# Shaping a minibinder for a Burkholderia Imm33-like protein

A tryptophan, with its broad ring and hydrogen-bonding nitrogen, sits on a strand of our target, an Imm33-like domain-containing protein from Burkholderia. Around it lie a methionine, several glutamates and a glycine-rich turn leading into another strand.

The target reads: MVAIAFETLGKYPLHGERVVLSKGEKISWYFFCGGTAEQSRQFKPVHVAHLADVLPEVVRFLKMPPGSGFMIDSAGHEEIWVERDGGIEVMKIER

Our starting minibinder reads: QQEYVAVEVDGKYYAIPVSPTLYFNFKEAIEVSKDEYERIYKKRGGTSPNMIEVLAIHLKRRLNQ

Modelled complex:
């Protein structure tokens, strides 16, 4: 299961974050679109098997470890990072 | 020489240390004046708007812990 904020789809940037699961949590990946505006996002669960039908562009990131994230802008530029030691390390993305 | 990136979170301004390998250390972030924020932003010149957004989100989460 992954979580998708369906109301935000079609906006940019496209954002994904993989949280570390705690006891009782079932959803690791969260996908949402739009800027950092202070609006609440309504996340709905989606089975991973259906993810390619809804958001094919994020499927390639699913293998990234917990603590990872990415952002894709309208021009196709990507930012990819991994959380560690109280910070984030950004991966260089050539395009 | 320590490089910084400047962000705004909830009306306050912060400088976040950044390493040559693009590690952003939120533990060592410091609150700065608006004037200092503007100097860091102007001097640095190169961080994408997308990356600034990501840094602000992560810093805000840390500040709320």
């Amino acid at each position: 299961m992954v979580a998708i904020a369906f109301e935000t789809l079609g906006k940019y940037p496209l954002h994904g974050e993989r949280v570390v699961l705690s006891k009782g949590e079932k959803i690791s990946w969260y996908f949402f679109c739009g800027g950092t505006a202070e609006q609440s996002r309504q996340f709905k669960p989606v089975h991973v098997a259906h993810l390619a039908d809804v958001l094919p562009e994020v499927v390639r990131f699913l293998k990234m470890p917990p603590g990872s994230g990415f952002m894709i802008d309208s021009a196709g530029h990507e930012e990819i990072w991994v959380e560690r030691d109280g910070g984030i390390e950004v991966m260089k993305i050539e395009r | 020489q320590q490089e910084y990136v400047a962000v705004e979170v909830d009306g306050k301004y912060y400088a976040i240390p950044v390493s040559p390998t693009l590690y952003f250390n939120f533990k060592e972030a410091i609150e700065v004046s608006k004037d200092e924020y503007e100097r860091i932003y102007k001097k640095r010149g190169g961080t994408s708007p997308n990356m600034i957004e990501v840094l602000a989100i992560h810093l805000k989460r840390r500040l709320n812990q």

The binder's third strand pairs with the target's backbone at I88 and V90, while its second helix lies across target M71 and that tryptophan, W81. All structures and outcomes here come from computation, not experiment. Each candidate is built from the best design so far, which we call the reference.

## F26H

Binder loop residue F26 rests on target G87 and I88 and shares a backbone hydrogen bond with G86. How does histidine compare?

It probably outperforms the reference, so we keep it. H26 retains the backbone bond and the I88 contact, and binder M51 now touches target W81, though some packing elsewhere is lost. These contacts don't clearly explain the gain.

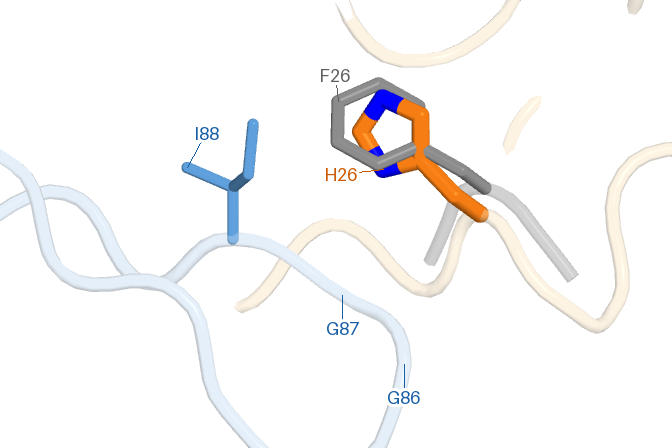
F26H beside target G86, G87 and I88, with the old side chain gray, the new one orange and target residues blue. In every panel, a dashed line is a polar contact in that particular model; only those that persist from model to model count as bonds in the text.

## L22S, Y23H and M51R

On the binder's strand, L22 pairs with target V90, and Y23 hydrogen-bonds to the target backbone at R84, D85 and G87. Its helix residue M51 touches target W81 and V90. Should we expect these swaps to boost binding?

No, expect a steep decline. No reliable bound arrangement emerges. Shortening residue 23 or putting charge against nonpolar surface could be responsible.

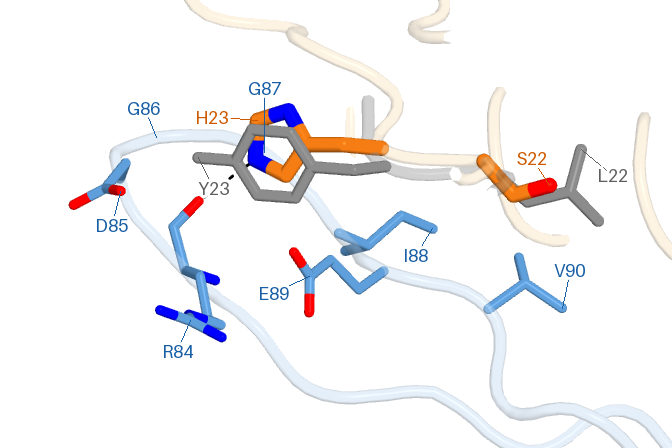
Y23H and L22S along target residues R84 to V90.

## Y23Q and S48K

Binder Y23 also lies against target I88 and E89, while the binder's loop residue S48 hydrogen-bonds to target E79. What would glutamine and lysine do to binding, if anything?

Probably weaken it greatly. The binder cannot be placed with confidence, and we cannot separate the lost ring from the lost serine.

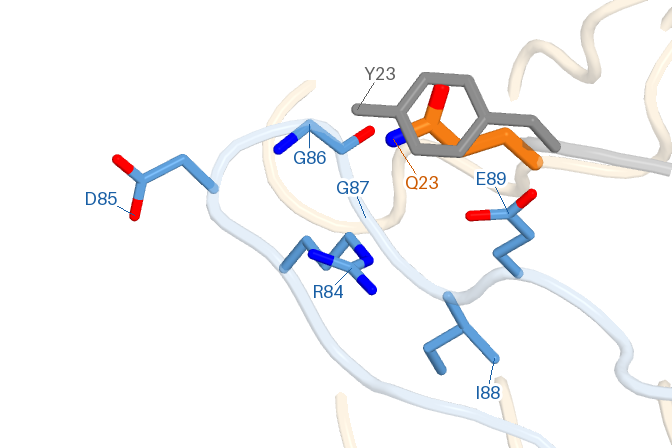
Y23Q beside target residues R84 to E89.

## Y23R

Now only Y23 changes, giving up the ring that lies along the target's turn. How does arginine measure up?

It probably falls far short of the reference. R23 keeps the bonds to target R84 and D85 and forms a salt bridge with E89, but loses the G87 bond and the packing on R84 and I88. Binder L22 also unpairs from target V90. The new contacts apparently cannot cover these losses.

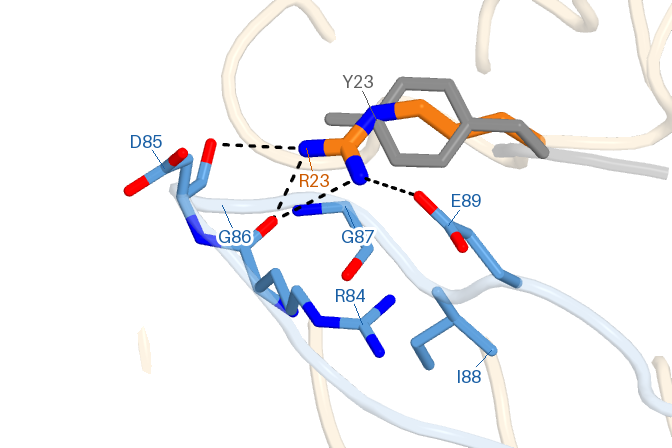
Y23R with target R84, D85, G87 and E89.

## L22N and V54F

Binder L22 bonds to target V90 through its backbone, and V54, on the binder's helix, touches target M71 and W81. Is a boost likely from this pair of swaps?

No, expect little change, so the reference stays. N22 keeps the pairing, which needs no particular side chain. F54 also reaches target I88, but the binder's loop loses backbone bonds to target G86, perhaps cancelling any benefit.

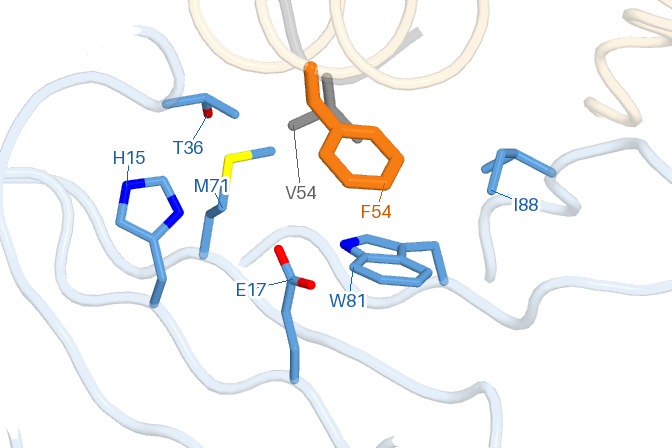
V54F among target M71, W81 and I88.

## Y23R and N50Y

Arginine again replaces Y23 at the target's turn, and tyrosine replaces helix residue N50, which touches only target M71. What happens to binding?

It probably strengthens, and both swaps carry forward. Y50 lies against target M71, E79 and W81, hydrogen-bonding to W81 and the backbone of F70. Binder H26 gains a bond to target E83, as it does with Y23R alone. Since that single swap fares badly, the credit goes to N50Y, whose ring plausibly fills space while its hydroxyl anchors it.

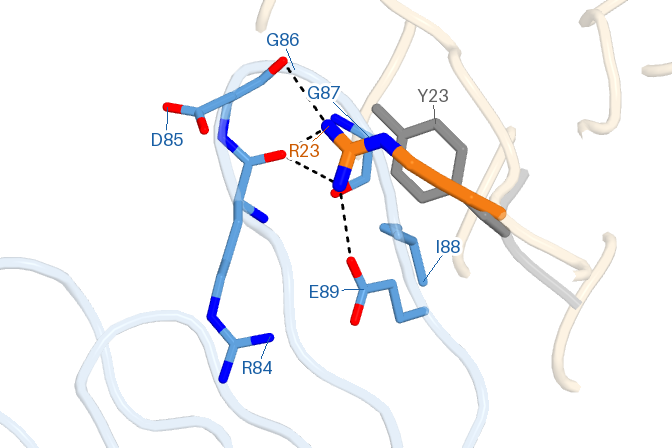
Y23R in this candidate, facing target R84 to E89.

## R23D, M51Y and R61N

Binder R23 and R61 form salt bridges with target E89 and E17, respectively, and binder M51 touches target W81 and V90. How does a candidate replacing all three compare?

It probably underperforms by a wide margin, with no dependable complex. Both bridging charges vanish, and aspartate may repel target E89, but no single swap can be blamed.

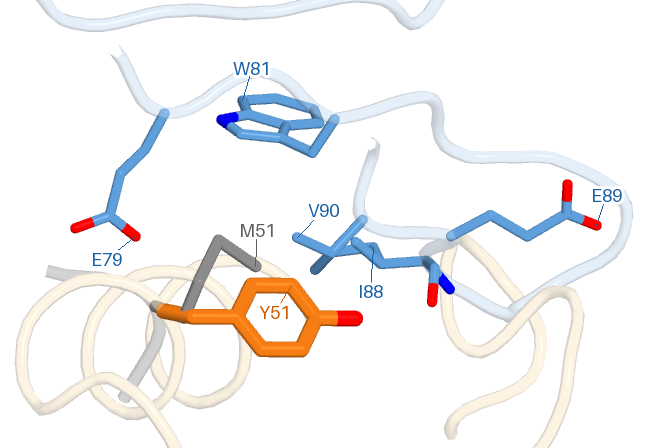
M51Y laid onto the earlier design's pose, near target E79, W81 and V90.

## H58R

The binder's helix residue H58 nestles against target W81 and I88 and hydrogen-bonds to E83. Should arginine boost binding?

No, expect a sharp drop. The model finds no convincing placement. Although arginine complements glutamate in charge, it may be too long for a spot that accommodates a compact ring.

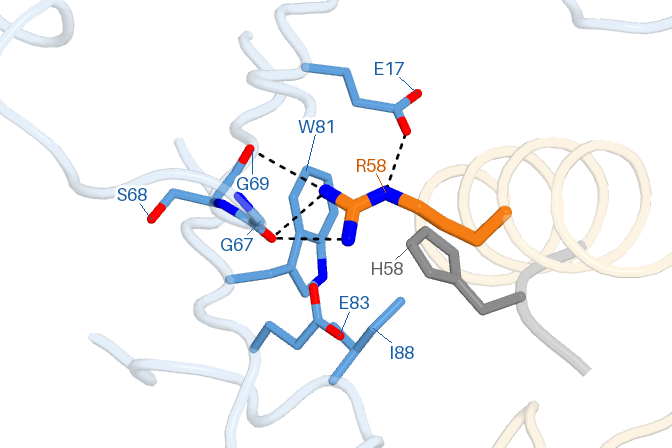
H58R near target E17, W81, E83 and I88.

## S48Q, Y50E and L55M

Binder S48 bonds to target E79, binder Y50 covers target M71 and W81, and the binder's helix residue L55 touches target I88. What would these swaps do to binding?

Probably weaken it severely, leaving the pose uncertain. Trading a ring for a negative charge near target E79 is a plausible cause, though the other swaps may contribute.

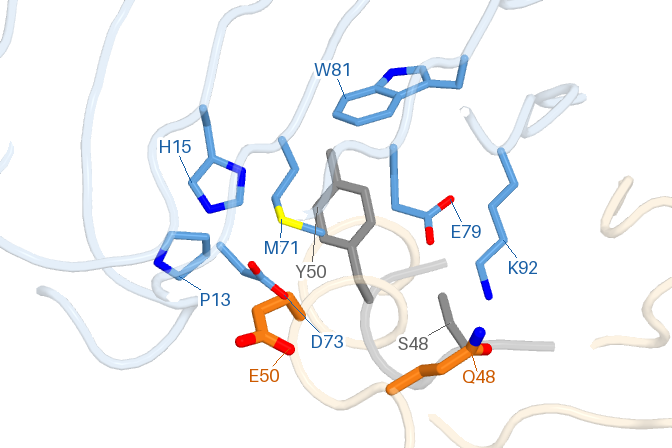
Y50E and S48Q near target M71, E79 and W81.

## Y50R

This candidate changes only Y50, the hydrogen-bonding partner of target F70 and W81. Where does arginine leave us?

Probably far behind the reference. R50 turns to target H15 and bridges to E17, while binder R61 loses its own bridge to that glutamate. The binder seems to surrender the tyrosine's contacts merely to exchange one salt bridge for another.

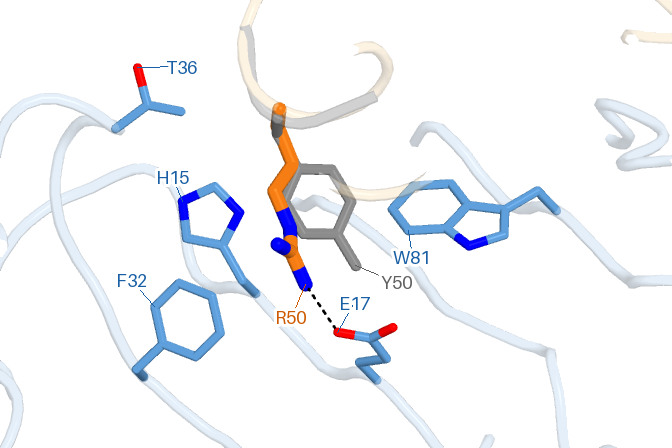
Y50R near target H15, E17 and W81, with the old binder laid onto the new pose.

## K27Y and R61D

Binder loop residue K27 bonds to the target backbone at D85 and G86, and binder R61 pairs with target E17. Should we expect these swaps to help binding?

No, a large decline is likely, and no trustworthy pose appears. Removing two positive charges and adding a negative one may suit this acidic surface poorly.

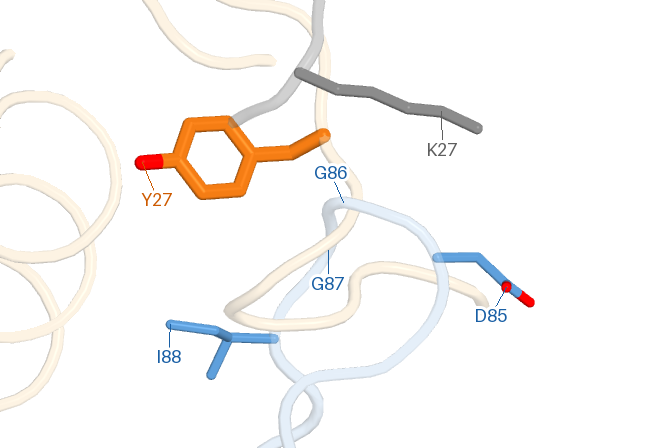
K27Y laid onto the earlier design's pose, beside target D85 to I88.

## L22Y and H26F

Binder L22 now only grazes the target's strand, while binder H26 hydrogen-bonds to target E83 and G86. What might tyrosine and phenylalanine do to binding?

Probably weaken it a great deal. Y22 pairs with target V90, but F26 cannot hydrogen-bond to target E83, and binder K27 loses its bond to target D85. Losing histidine is the likelier cause, given the earlier F26H result, though it is not isolated here.

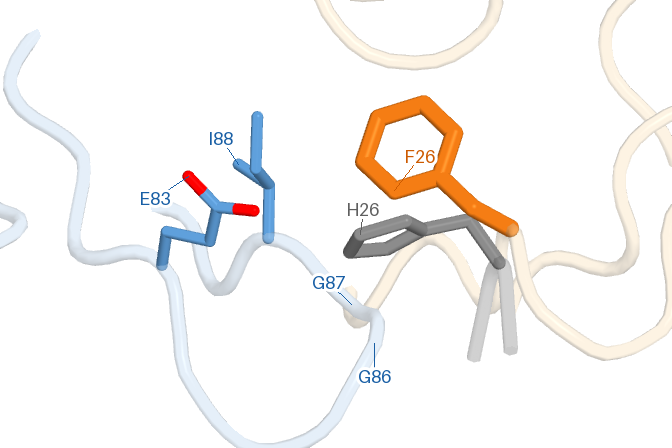
H26F with target E83, G86, G87 and I88.

## L55P

Binder L55 leans on target I88 from within the helix. How does proline compare?

It probably does far worse, and the complex is no longer confidently modelled. Proline lacks the backbone hydrogen a helix needs, so it may disturb the neighbouring contacts too.

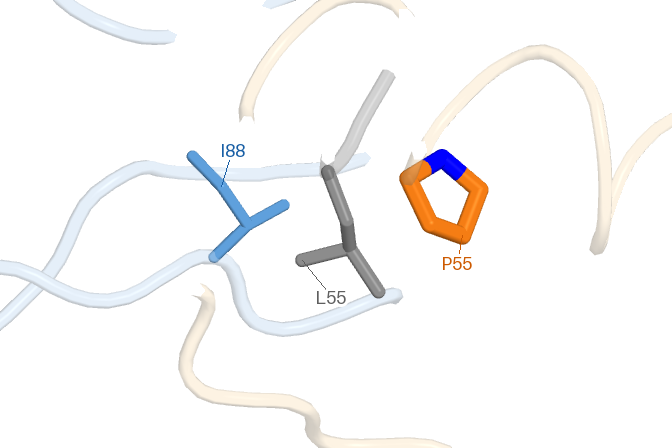
L55P opposite target I88.

## K27F

Binder K27 holds the target's turn at D85 and G86. Would phenylalanine alone boost binding?

No, expect a heavy loss, without a credible pose. A flexible, positive side chain presumably suits this acidic turn better than a rigid, nonpolar ring.

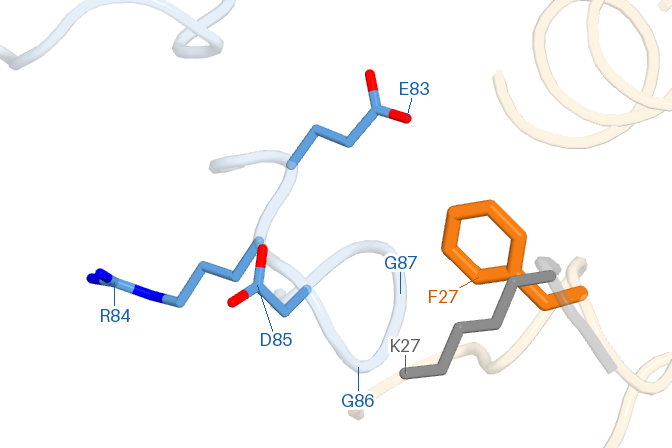
K27F beside target residues E83 to G87.

## L22G, F24Y and E53D

Binder L22 skims the target's strand, binder F24 pairs with target I88 and touches V90, and the binder's helix residue E53 hydrogen-bonds to target T36. What do you expect these swaps to do to binding?

They probably strengthen it, and all three join the reference. Y24 keeps the backbone pairing and now rests on target I88, while binder G22 and D53 make scant contact. Closer packing at position 24 may help, but the contacts don't settle which swap matters.

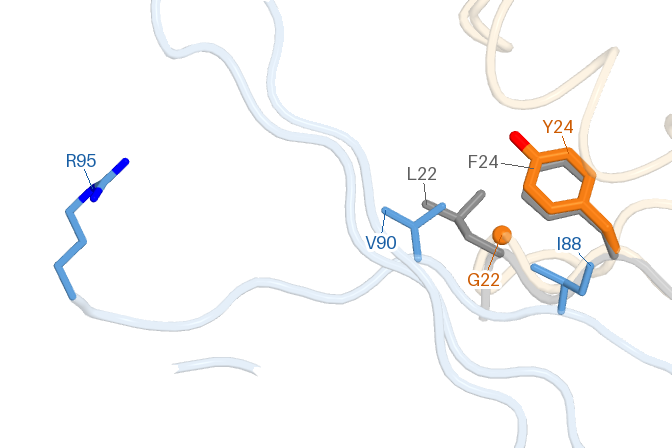
F24Y and L22G near target I88, V90 and R95.

## N25L

Binder strand residue N25 only brushes target G86 and G87. How does leucine fare against the reference?

Probably much worse, with no secure placement. Such sparse contacts don't explain this; asparagine may support the binder's own shape where strand meets loop.

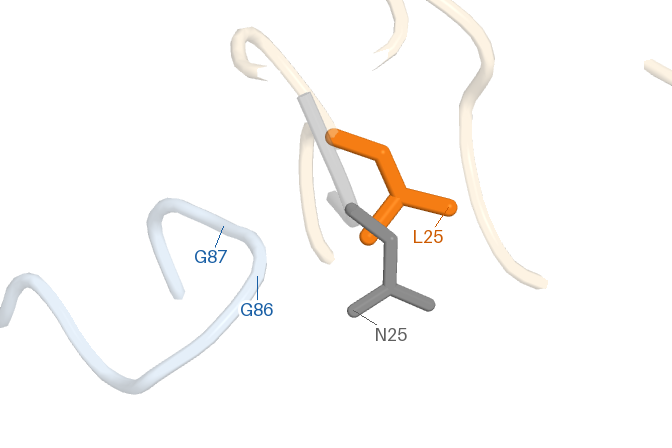
N25L beside target G86 and G87.

## V54F and R61Y

Binder V54 touches target W81, and binder R61 bridges to target E17. Should two aromatic rings boost binding?

No, expect a major decline and an unresolved pose. V54F is tolerated alongside L22N, which casts suspicion on the lost bridge, but phenylalanine could now also crowd binder Y50.

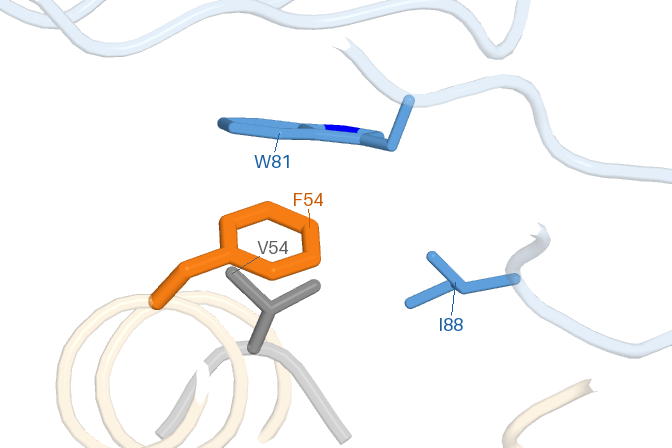
V54F near target W81 and I88.

## Y50T

Binder Y50 spans target H15, M71, E79 and W81. What would threonine do to binding?

Probably weaken it sharply. T50 touches only target M71, both hydrogen bonds disappear, and binder H58 loses contact with target W81. Threonine has a hydroxyl too, but apparently lacks the reach to use it.

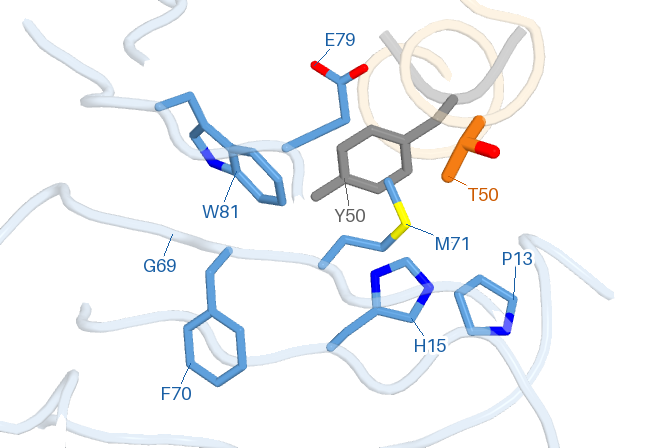
Y50T among target H15, F70, M71, E79 and W81.

## The resulting design

The best design carries L22G, Y23R, F24Y, F26H, N50Y and E53D, and is predicted to far outperform the start.

Its sequence is: QQEYVAVEVDGKYYAIPVSPTGRYNHKEAIEVSKDEYERIYKKRGGTSPYMIDVLAIHLKRRLNQ

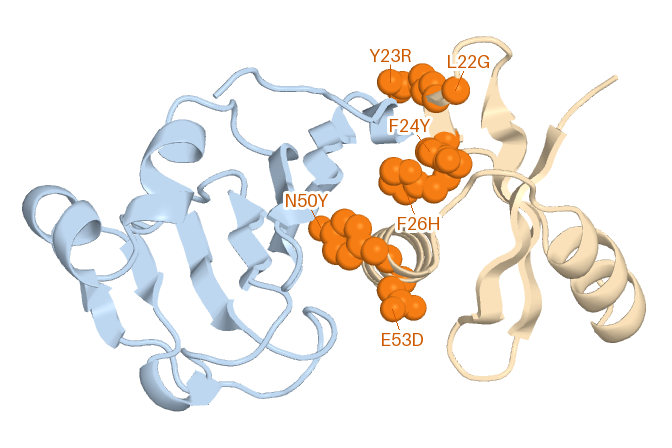
The final complex, with the target pale blue, the binder pale orange and side chains that differ from the start as orange spheres.

## What this target wants

The predictions favor a binder that grips two neighbouring surfaces. Over target W81, they favor a helix with tyrosine at 50, supplying both a broad ring and hydrogen bonds, and a compact histidine at 58 beside target E83. The best design also keeps nonpolar residues at 51, 54 and 55, serine at 48 and arginine at 61 facing target E17, though evidence for these comes mostly from combined swaps.

Along target R84 to E89, the predictions favor backbone pairing from an aromatic residue at 24, followed by asparagine at 25, histidine at 26 and lysine at 27. Arginine at 23 is favored only in company with tyrosine at 50, while binder positions 22 and 53 can be small.

The predictions argue against proline in the helix, arginine at 50 or 58, a short side chain at 50, and nonpolar replacements at 25 or 27. Even on this acidic surface, they favor added positive charge only where shape and packing support it.